# Shaping a minibinder for an HscB co-chaperone

A phenylalanine sits on a helical stretch of our target, its aromatic ring flanked by a leucine, a valine and a run of acidic side chains. The protein is a homolog of the co-chaperone HscB from unclassified Acidobacteriota, and its partner here is a helical minibinder of 94 residues. Every structure and outcome below comes from computational prediction and assessment of the interface, with nothing measured in the lab.

Target sequence: MSNNSGYFELFGLPRKLWIEMGALEQKFLQLSWKFHPDNFVNASEHERELSLQRSSELNDAYRVLRDPVARVEYLLGIEGARKEGEHKQQAPPELLEEVFELNESLDELREAKASGGDLAALKARLESAEKNFQQKLDEVDEQLQAAARKWDTALQGNAAMRKKIMAKLNDLLNRRSYIRNLVTNVQKELV

Starting binder: SREQLVPVRRVFVRFVRELMEAPEKVDALFARFAVDFRAEVRKQVGGHPRFGEIAAETERELAGLKELLKQGPSSDELMQYDLGGFRPVRRLLA

Predicted starting complex, target first:
């Protein structure tokens, strides 16, 4: 971040979690041409260094703001509600039995692979579990979108409401990450 | 069989859930869990010819869990301990 600028300010956007992607892309292209290093080939070394810095910063900002999940993570970071890498993975309490059963099924599959046993029934069970967790992930993503809309509506609201919404967004990001990792692990074992 | 251990596993899952709700009570929750866990193992497999080995391994795994708890583990770390830490007990019953 340079000069009190954030990624939202760089694009002239309010700190909202809904962004029209066509408009974001057009602004990115416009700024990319404006800051393109080829326009500064004959500029001073200082001006060339600034153009490279701006171009790199623009690419970083676009990468983050175009991704709805990364956008939420970034917003919570600049609002002081989330630090990158600070959270440990927590199995959601309501999922503990299902997670235990999934982990046992994965262990059984690994043992059967190592012993040359029959994998068909185990794989079918894991595919069904994968589908179930994918549905839960979709539900979390829907809740994340709903909470993001509440953030945008409450942007001019009181601090207590904004803090409550940020806590919900943070919780949903943690749940999303946990469930996504479970799905990824199942997919990896099924190949 | 692995089905005999479902009730034993549920005692552990209950402990994890209770610890998540009240982590400051870890010593009291573990003490009660250890009593309940031992009792459930005996209930399910106390007549097993190798119960002496099962009980000894149960004590080793409870001691390992007690040491892990000093580190303030997440619920995910506790669930991973169950897969690795109690696996020897499950294999003795297989």
């Amino acid at each position: 971040m340079s000069n009190n600028s954030g990624y939202f300010e760089l694009f002239g956007l309010p700190r909202k979690l809904w962004i029209e992607m066509g408009a974001l892309e057009q602004k990115f292209l416009q700024l990319s041409w404006k800051f393109h290093p080829d326009n500064f080939v004959n500029a001073s070394e200082h001006e060339r260094e600034l153009s490279l810095q701006r171009s790199s910063e623009l690419n970083d900002a676009y990468r983050v703001l175009r991704d709805p999940v990364a956008r939420v993570e970034y917003l919570l970071g600049i609002e002081g509600a989330r630090k990158e890498g600070e959270h440990k993975q927590q199995a959601p309490p309501e999922l503990l039995e299902e997670v235990f059963e999934l982990n046992e099924s994965l262990d059984e599959l690994r043992e059967a692979k190592a012993s040359g046993g029959d994998l068909a029934a185990l794989k079918a069970r894991l595919e069904s579990a994968e589908k179930n967790f994918q549905q839960k992930l979709d539900e979390v993503d829907e809740q994340l979108q709903a909470a993001a809309r509440k953030w945008d509506t409450a942007l001019q609201g009181n601090a207590a409401m904004r803090k409550k919404i940020m806590a919900k967004l943070n919780d949903l990001l943690n749940r999303r990450s946990y469930i996504r990792n479970l799905v990824t692990n199942v997919q990896k074992e099924l190949v | 069989s692995r089905e005999q251990l479902v009730p034993v596993r549920r005692v552990f899952v209950r402990f994890v859930r209770e610890l998540m709700e009240a982590p400051e009570k870890v010593d009291a929750l573990f003490a009660r869990f250890a009593v309940d866990f031992r009792a459930e193992v005996r209930k399910q497999v106390g007549g097993h010819p190798r119960f002496g080995e099962i009980a000894a391994e149960t004590e080793r795994e409870l001691a390992g869990l007690k040491e892990l708890l000093k580190q303030g583990p997440s619920s995910d770390e506790l669930m991973q301990y169950d897969l690795g830490g109690f696996r020897p007990v499950r294999r003795l019953l297989a």

In the starting model, binder helices 1 and 4 meet over that phenylalanine, F100. Binder residues V13, V16, M20 and M79 cover the target's nonpolar patch of P93, L96 and F100. The binder's R2, R9, R87 and R91 pair with target E108, E104, D107 and E111, respectively, while its S74 and S75 lie along a target loop around Q89 and Q90. Each round applies one or more swaps to the working design, the best version so far.

## Round 1: R2->Y

Carrying R2->Y, the modelled complex appears about as stable as the starting one. Arginine at this helix 1 position forms a salt bridge with target E108, which tyrosine only grazes. That bridge may be dispensable, or new contacts elsewhere, such as binder R17 against target L96, may offset its loss. The working design keeps R2.

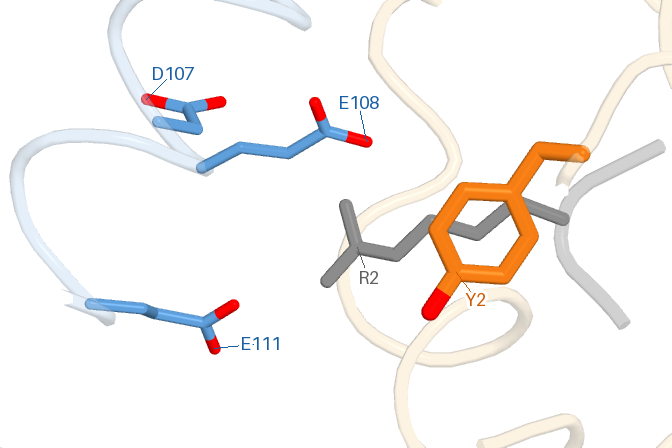
R2->Y near target D107, E108 and E111, with the old side chain in gray, the new one in orange and target residues in blue. Dashes in these pictures mark polar contacts in a single prediction; the text goes by what most predictions agree on, which may be fewer bonds.

## Round 2: R9->K, R10->K and M79->F

After R9->K, R10->K and M79->F, predicted affinity for the target is lower. Beforehand, binder R9 rests on target F100 and pairs with E104, binder R10 brushes target E97, and binder M79 lies against target L96 and F100.

The variant cannot be placed reliably, so its contacts are unknown. Lysine lacks arginine's broad, flat tip, and phenylalanine is stiffer than methionine; either difference could matter. None of the swaps is kept.

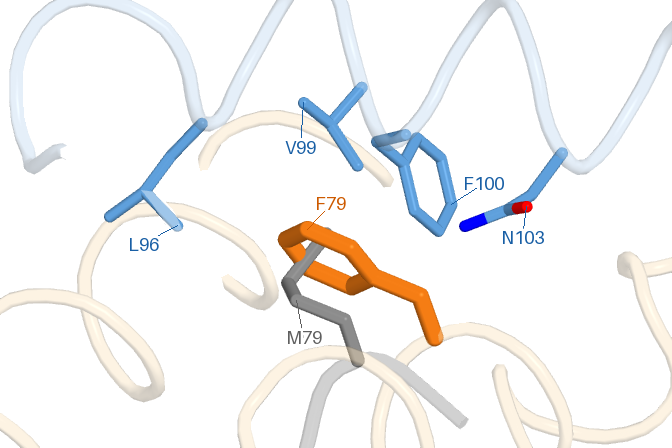
M79->F with target L96, V99, F100 and N103.

## Round 3: F33->Y, V45->L and G72->N

Predicted affinity for the variant with F33->Y, V45->L and G72->N goes up. Binder positions 33 and 45, in helix 2, make no lasting contact with the target before or after, and loop position 72 only skims target K88 either way. Binder R9 gains a salt bridge with target E97, but the swapped residues' own contacts don't explain the improvement. All three swaps enter the working design.

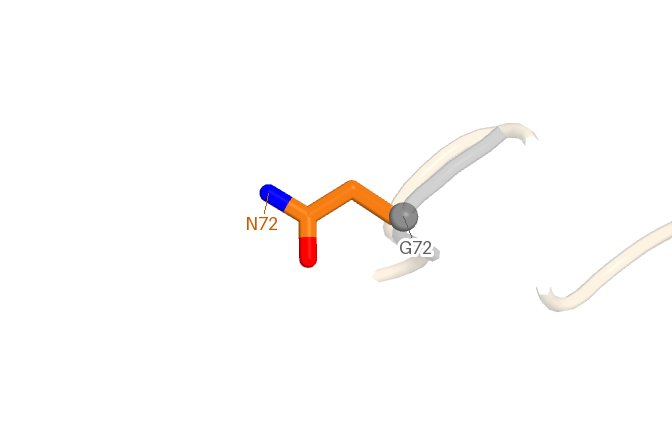
G72->N, with no target residue close enough to draw.

## Round 4: V16->I, R17->P and S74->M

With V16->I, R17->P and S74->M, the variant's computed affinity decreases sharply. In the working design, V16 and R17 both touch target L96, with the arginine also hydrogen bonding to the backbone of target P93. Binder S74 leans on target K88.

No dependable pose emerges for the variant. Proline lacks the backbone NH that a helix relies on, so distortion of helix 1 is plausible, though the other swaps may contribute. The set is dropped.

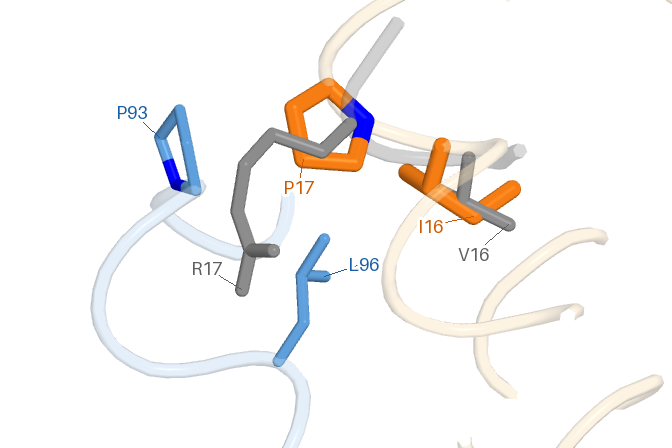
R17->P and V16->I laid onto the earlier design's pose, beside target P93 and L96.

## Round 5: V13->K, V16->W and E77->D

V13->K, V16->W and E77->D: a much worse binder, by prediction. Both binder valines sit against target L96, and V13 also reaches target F100, while binder E77 has no persistent partner at this stage. The variant's placement is uncertain. A charge and a bulky ring may be hard to fit where small nonpolar side chains cover the patch. The working design is unchanged.

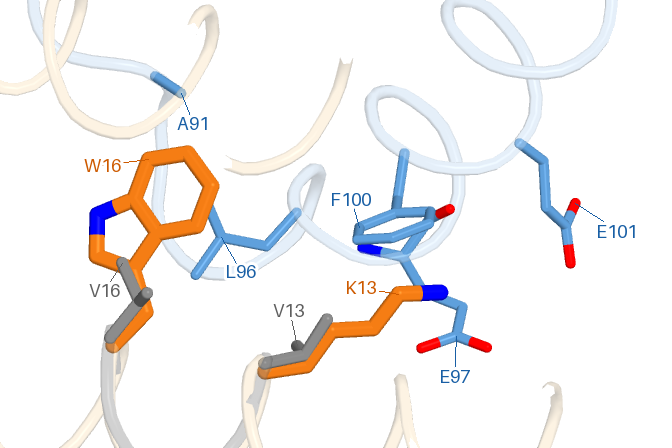
V13->K and V16->W laid onto the earlier design's pose, with target A91, L96, E97, F100 and E101.

## Round 6: E61->Q

Given E61->Q, the binder is expected to bind the target better. This helix 3 position has no steady contact with the target in either form, although binder R10 and V13 now settle against target E97. Removing a negative charge might ease the approach to an acidic surface, but no direct contact shows this. Q61 is carried forward.

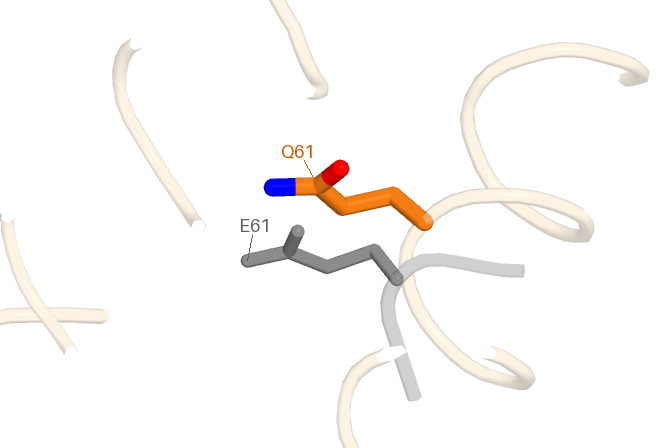
E61->Q, with no target residue near enough to show.

## Round 7: Y81->H

With Y81->H, the predicted complex appears less stable than the working design's. Neither side chain at this helix 4 position holds a contact with the target. Elsewhere, binder V13, M20 and L83 lose their packing against target F100, L96 and E104, respectively, while binder E77 gains a salt bridge with target K88. The effect looks indirect, and the swap is not adopted in this round.

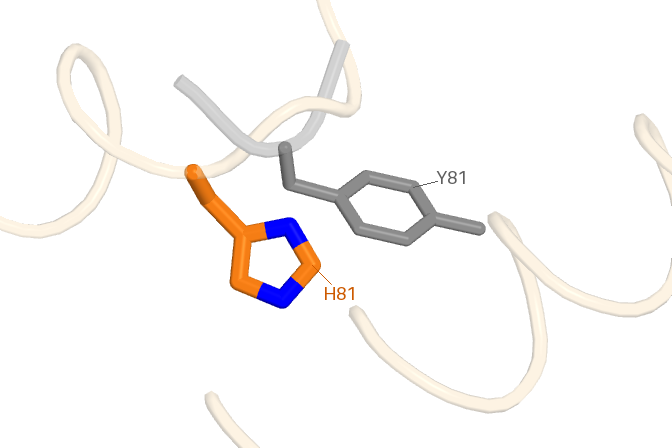
Y81->H, with no target residue within drawing range.

## Round 8: R10->K, S74->E and D82->P

After R10->K, S74->E and D82->P, modelled affinity is lower. Binder K10 still touches target E97 but lacks the arginine's salt bridge. Binder E74 stays against target Q89 without the serine's hydrogen bond to its backbone. Proline at 82 gives up the aspartate's contact with target F100 and may strain helix 4.

Binder S75 also loses its hydrogen bonds to target Q90. A new salt bridge from binder R90 to target E111 apparently cannot compensate, and the swaps are discarded.

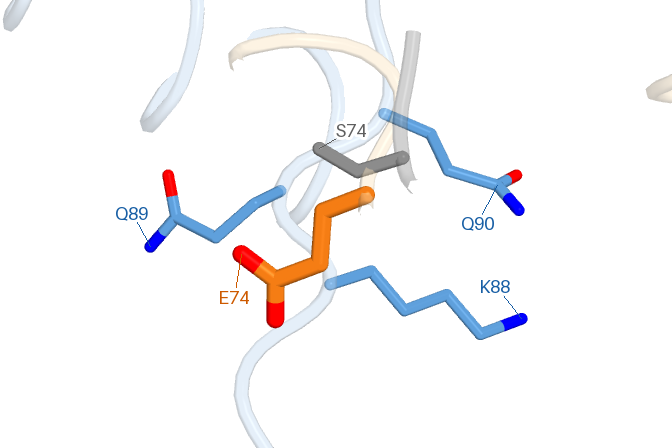
S74->E beside target K88, Q89 and Q90.

## Round 9: E57->A, M79->D and Y81->H

Predicted affinity for the variant with E57->A, M79->D and Y81->H goes up. Binder M79 lies against target L96, V99 and F100; the shorter aspartate keeps the F100 contact and adds a hydrogen bond to target N103. Binder positions 57 and 81 remain without steady partners. Nearby, binder V16 reaches target F100, and binder R9 trades packing on F100 for a hydrogen bond to its backbone.

The bond to N103 is a tempting explanation, but no variant isolates it. Y81->H is unfavorable alone in round 7, so its companions may outweigh it or change its effect. All three join the working design.

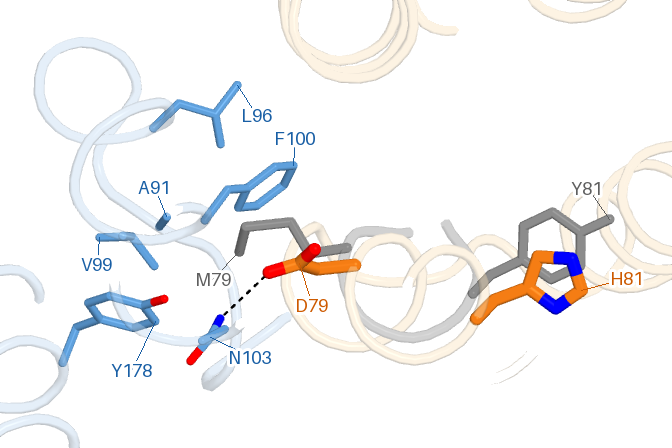
M79->D and Y81->H, with target residues including L96, V99, F100 and N103.

## Round 10: V16->M, M20->L and S74->P

With V16->M, M20->L and S74->P, the variant's predicted affinity decreases steeply. Before the swaps, binder V16 covers target L96 and F100, binder M20 spans target Q90, P93 and L96, and binder S74 meets target H87 and Q89. Afterward, the model finds no convincing arrangement. The helix 1 swaps are both nonpolar, so shape may be the problem, or proline may restrict the binder's loop. None is retained.

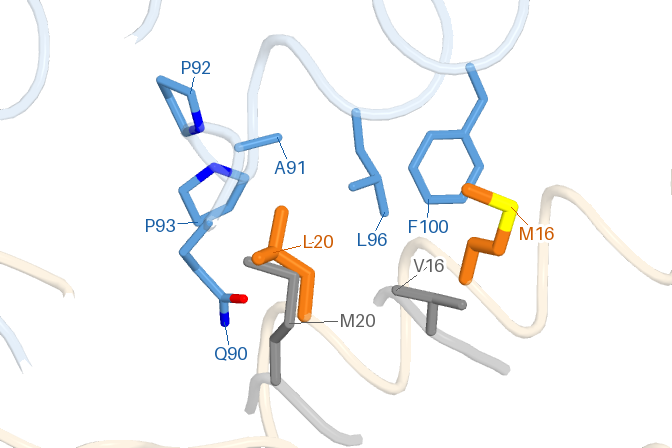
M20->L and V16->M laid onto the earlier design's pose, near target Q90, P93, L96 and F100.

## Round 11: R17->L

R17->L: little or no change in predicted binding. By now, binder R17 only brushes target P93, L96 and E97. Leucine sits more fully against P93 and L96, a reasonable chemical match, yet the added contact brings no clear benefit. The working design keeps its arginine.

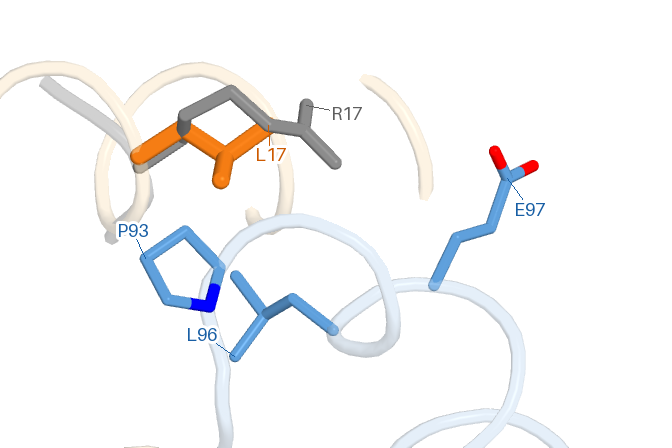
R17->L with target P93, L96 and E97.

## Round 12: N72->Y, D79->I and R90->Y

Given N72->Y, D79->I and R90->Y, the binder is expected to bind far worse. Each original residue has a polar role: binder N72 hydrogen bonds with target E86 and H87, binder D79 with target N103, and binder R90 forms a salt bridge with target D107. None of the replacements keeps a steady contact, and the binder shifts position. Those polar links may together hold it in register. The swaps are left behind.

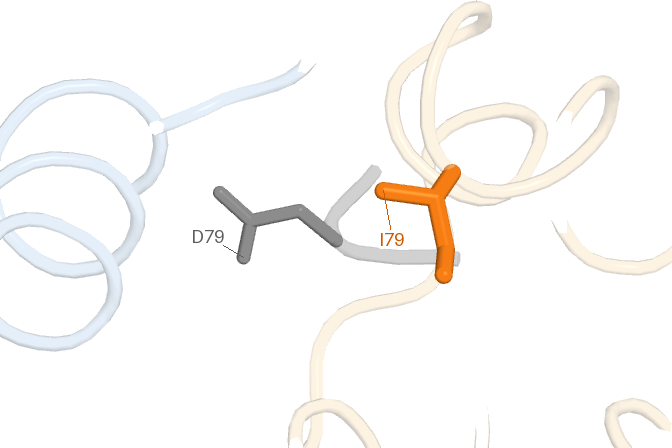
D79->I with the old binder laid onto the new pose and no target residue close enough to draw.

## Round 13: D76->V

Carrying D76->V, the modelled complex appears less stable than the working design's. Binder D76, near the start of helix 4, nestles against target Q89 and Y178, with a backbone hydrogen bond to the former and a hydrogen bond to the latter. Valine only grazes them, and binder N72 and S74 lose contacts with target H87.

This lone swap ties the loss to position 76. Valine's side chain cannot hydrogen bond, which probably loosens this corner of the interface. D76 stays.

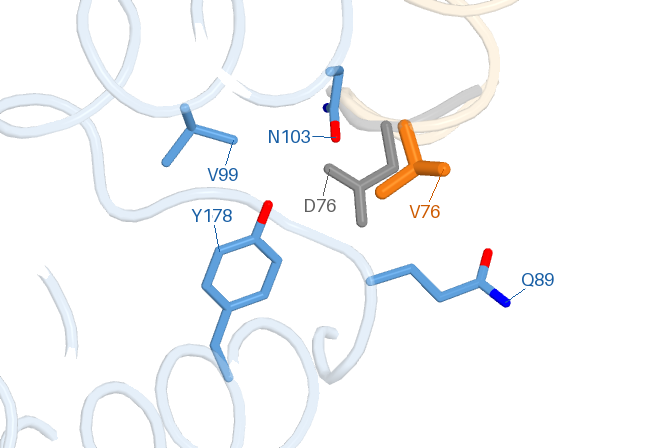
D76->V with target Q89, V99, N103 and Y178.

## Round 14: F12->M, E77->H and D79->E

After F12->M, E77->H and D79->E, computed affinity is lower. Binder position 12 touches target F100 in both forms, and binder H77 sits closer against target Q89 than the glutamate does. The longer E79 keeps target F100, reaches A91, V99 and Y178, and bonds to N103 through its own backbone.

However, the binder moves, losing the hydrogen bonds from its R9 and N72 to target F100 and H87, and bringing its R2 near the like-charged target R125. Local gains may come at the expense of the overall fit. The set is dropped.

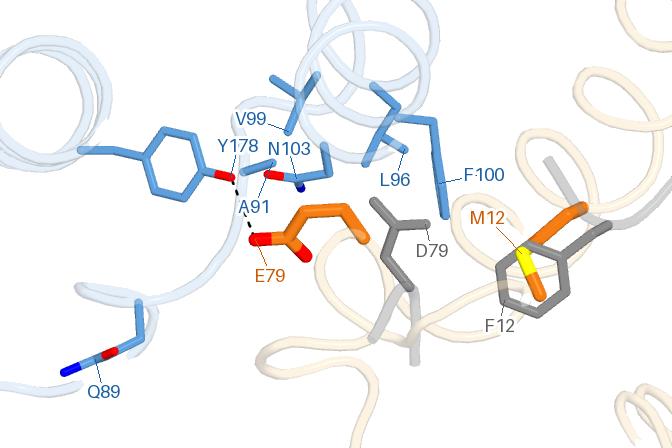
D79->E and F12->M, with target residues including A91, V99, F100, N103 and Y178.

## Round 15: M20->S, S75->M and R87->D

Predicted affinity for the variant with M20->S, S75->M and R87->D goes far down. In the working design, M20 covers target Q90, P93 and L96. Binder S75 hydrogen bonds along the target loop from Q89 to A91, and binder R87 pairs with target D107 and E111.

All three positions lose touch, and the binder adopts a different pose. Lost nonpolar cover, a crowded loop and repulsion between acids could each play a part. The working design stands.

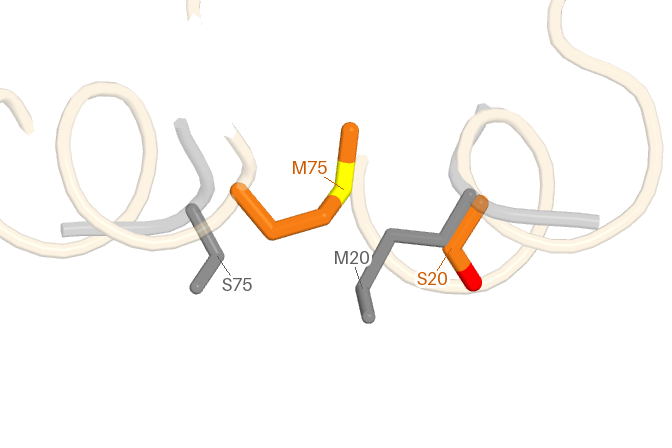
S75->M and M20->S with the old binder laid onto the new pose and no target residue near enough to show.

## Round 16: P73->W, S74->N and D76->Y

With P73->W, S74->N and D76->Y, the variant's modelled affinity decreases. Binder position 73 makes only glancing contact either way, and position 74 keeps target Q89 while exchanging H87 for K88. Tyrosine at 76 loses the aspartate's bonds to target Q89 and Y178 and merely skims N103. That echoes round 13, though the cause is not isolated here. Nothing is carried forward.

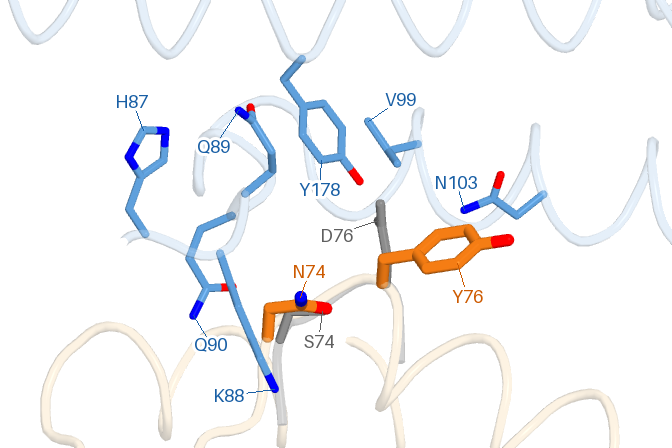
S74->N and D76->Y, with target residues including H87, K88, Q89, N103 and Y178.

## Round 17: R17->Y, S74->G and L83->K

R17->Y, S74->G and L83->K: a far weaker binder in the prediction. Binder Y17 rests on target P93 and L96, which the arginine hardly reaches, while G74 largely gives up the serine's contact with target H87 and Q89. Binder L83 lies across target N103, E104 and D107; lysine drops E104 and forms a salt bridge with D107.

Meanwhile, binder R90 and R91 lose their bridges to target D107 and E111, so the new charge may be displacing existing pairs. These swaps are also set aside.

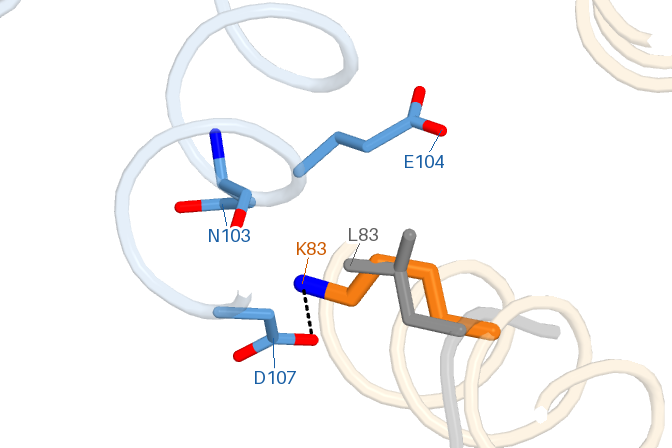
L83->K with target N103, E104 and D107.

## What this target wants from a binder

The best design is the one from round 9, predicted to bind far better than the start. It carries F33->Y, V45->L, E57->A, E61->Q, G72->N, M79->D and Y81->H.

Final binder: SREQLVPVRRVFVRFVRELMEAPEKVDALFARYAVDFRAEVRKQLGGHPRFGEIAAATERQLAGLKELLKQNPSSDELDQHDLGGFRPVRRLLA

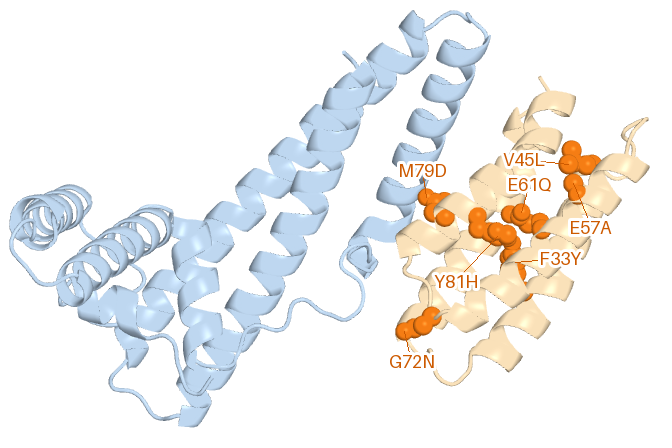
The final complex, with the target in pale blue, the binder in pale orange and side chains that differ from the start as orange spheres.

Over target P93, L96 and F100, the predictions favor a fitted nonpolar face, supplied by binder F12, V13, V16 and M20. Every variant that enlarges V16 fares much worse, though always alongside other swaps.

Along the target's E86 to A91 loop and nearby N103 and Y178, they favor short polar side chains: binder N72, S74, S75, D76 and D79. The evidence is cleanest for D76.

Facing target E104, D107 and E111, they favor arginines at binder positions 9, 87, 90 and 91, with nonpolar L83 alongside. Binder positions 2 and 17 each tolerate an uncharged replacement, and removing the acid at 61, away from the interface, improves predicted binding.

The combined swaps suggest, more tentatively, avoiding prolines within the contact helices, bulky residues against the target loop, a charge at binder position 13 and an acid at 87. An added contact is also best avoided when it costs the polar links already in place.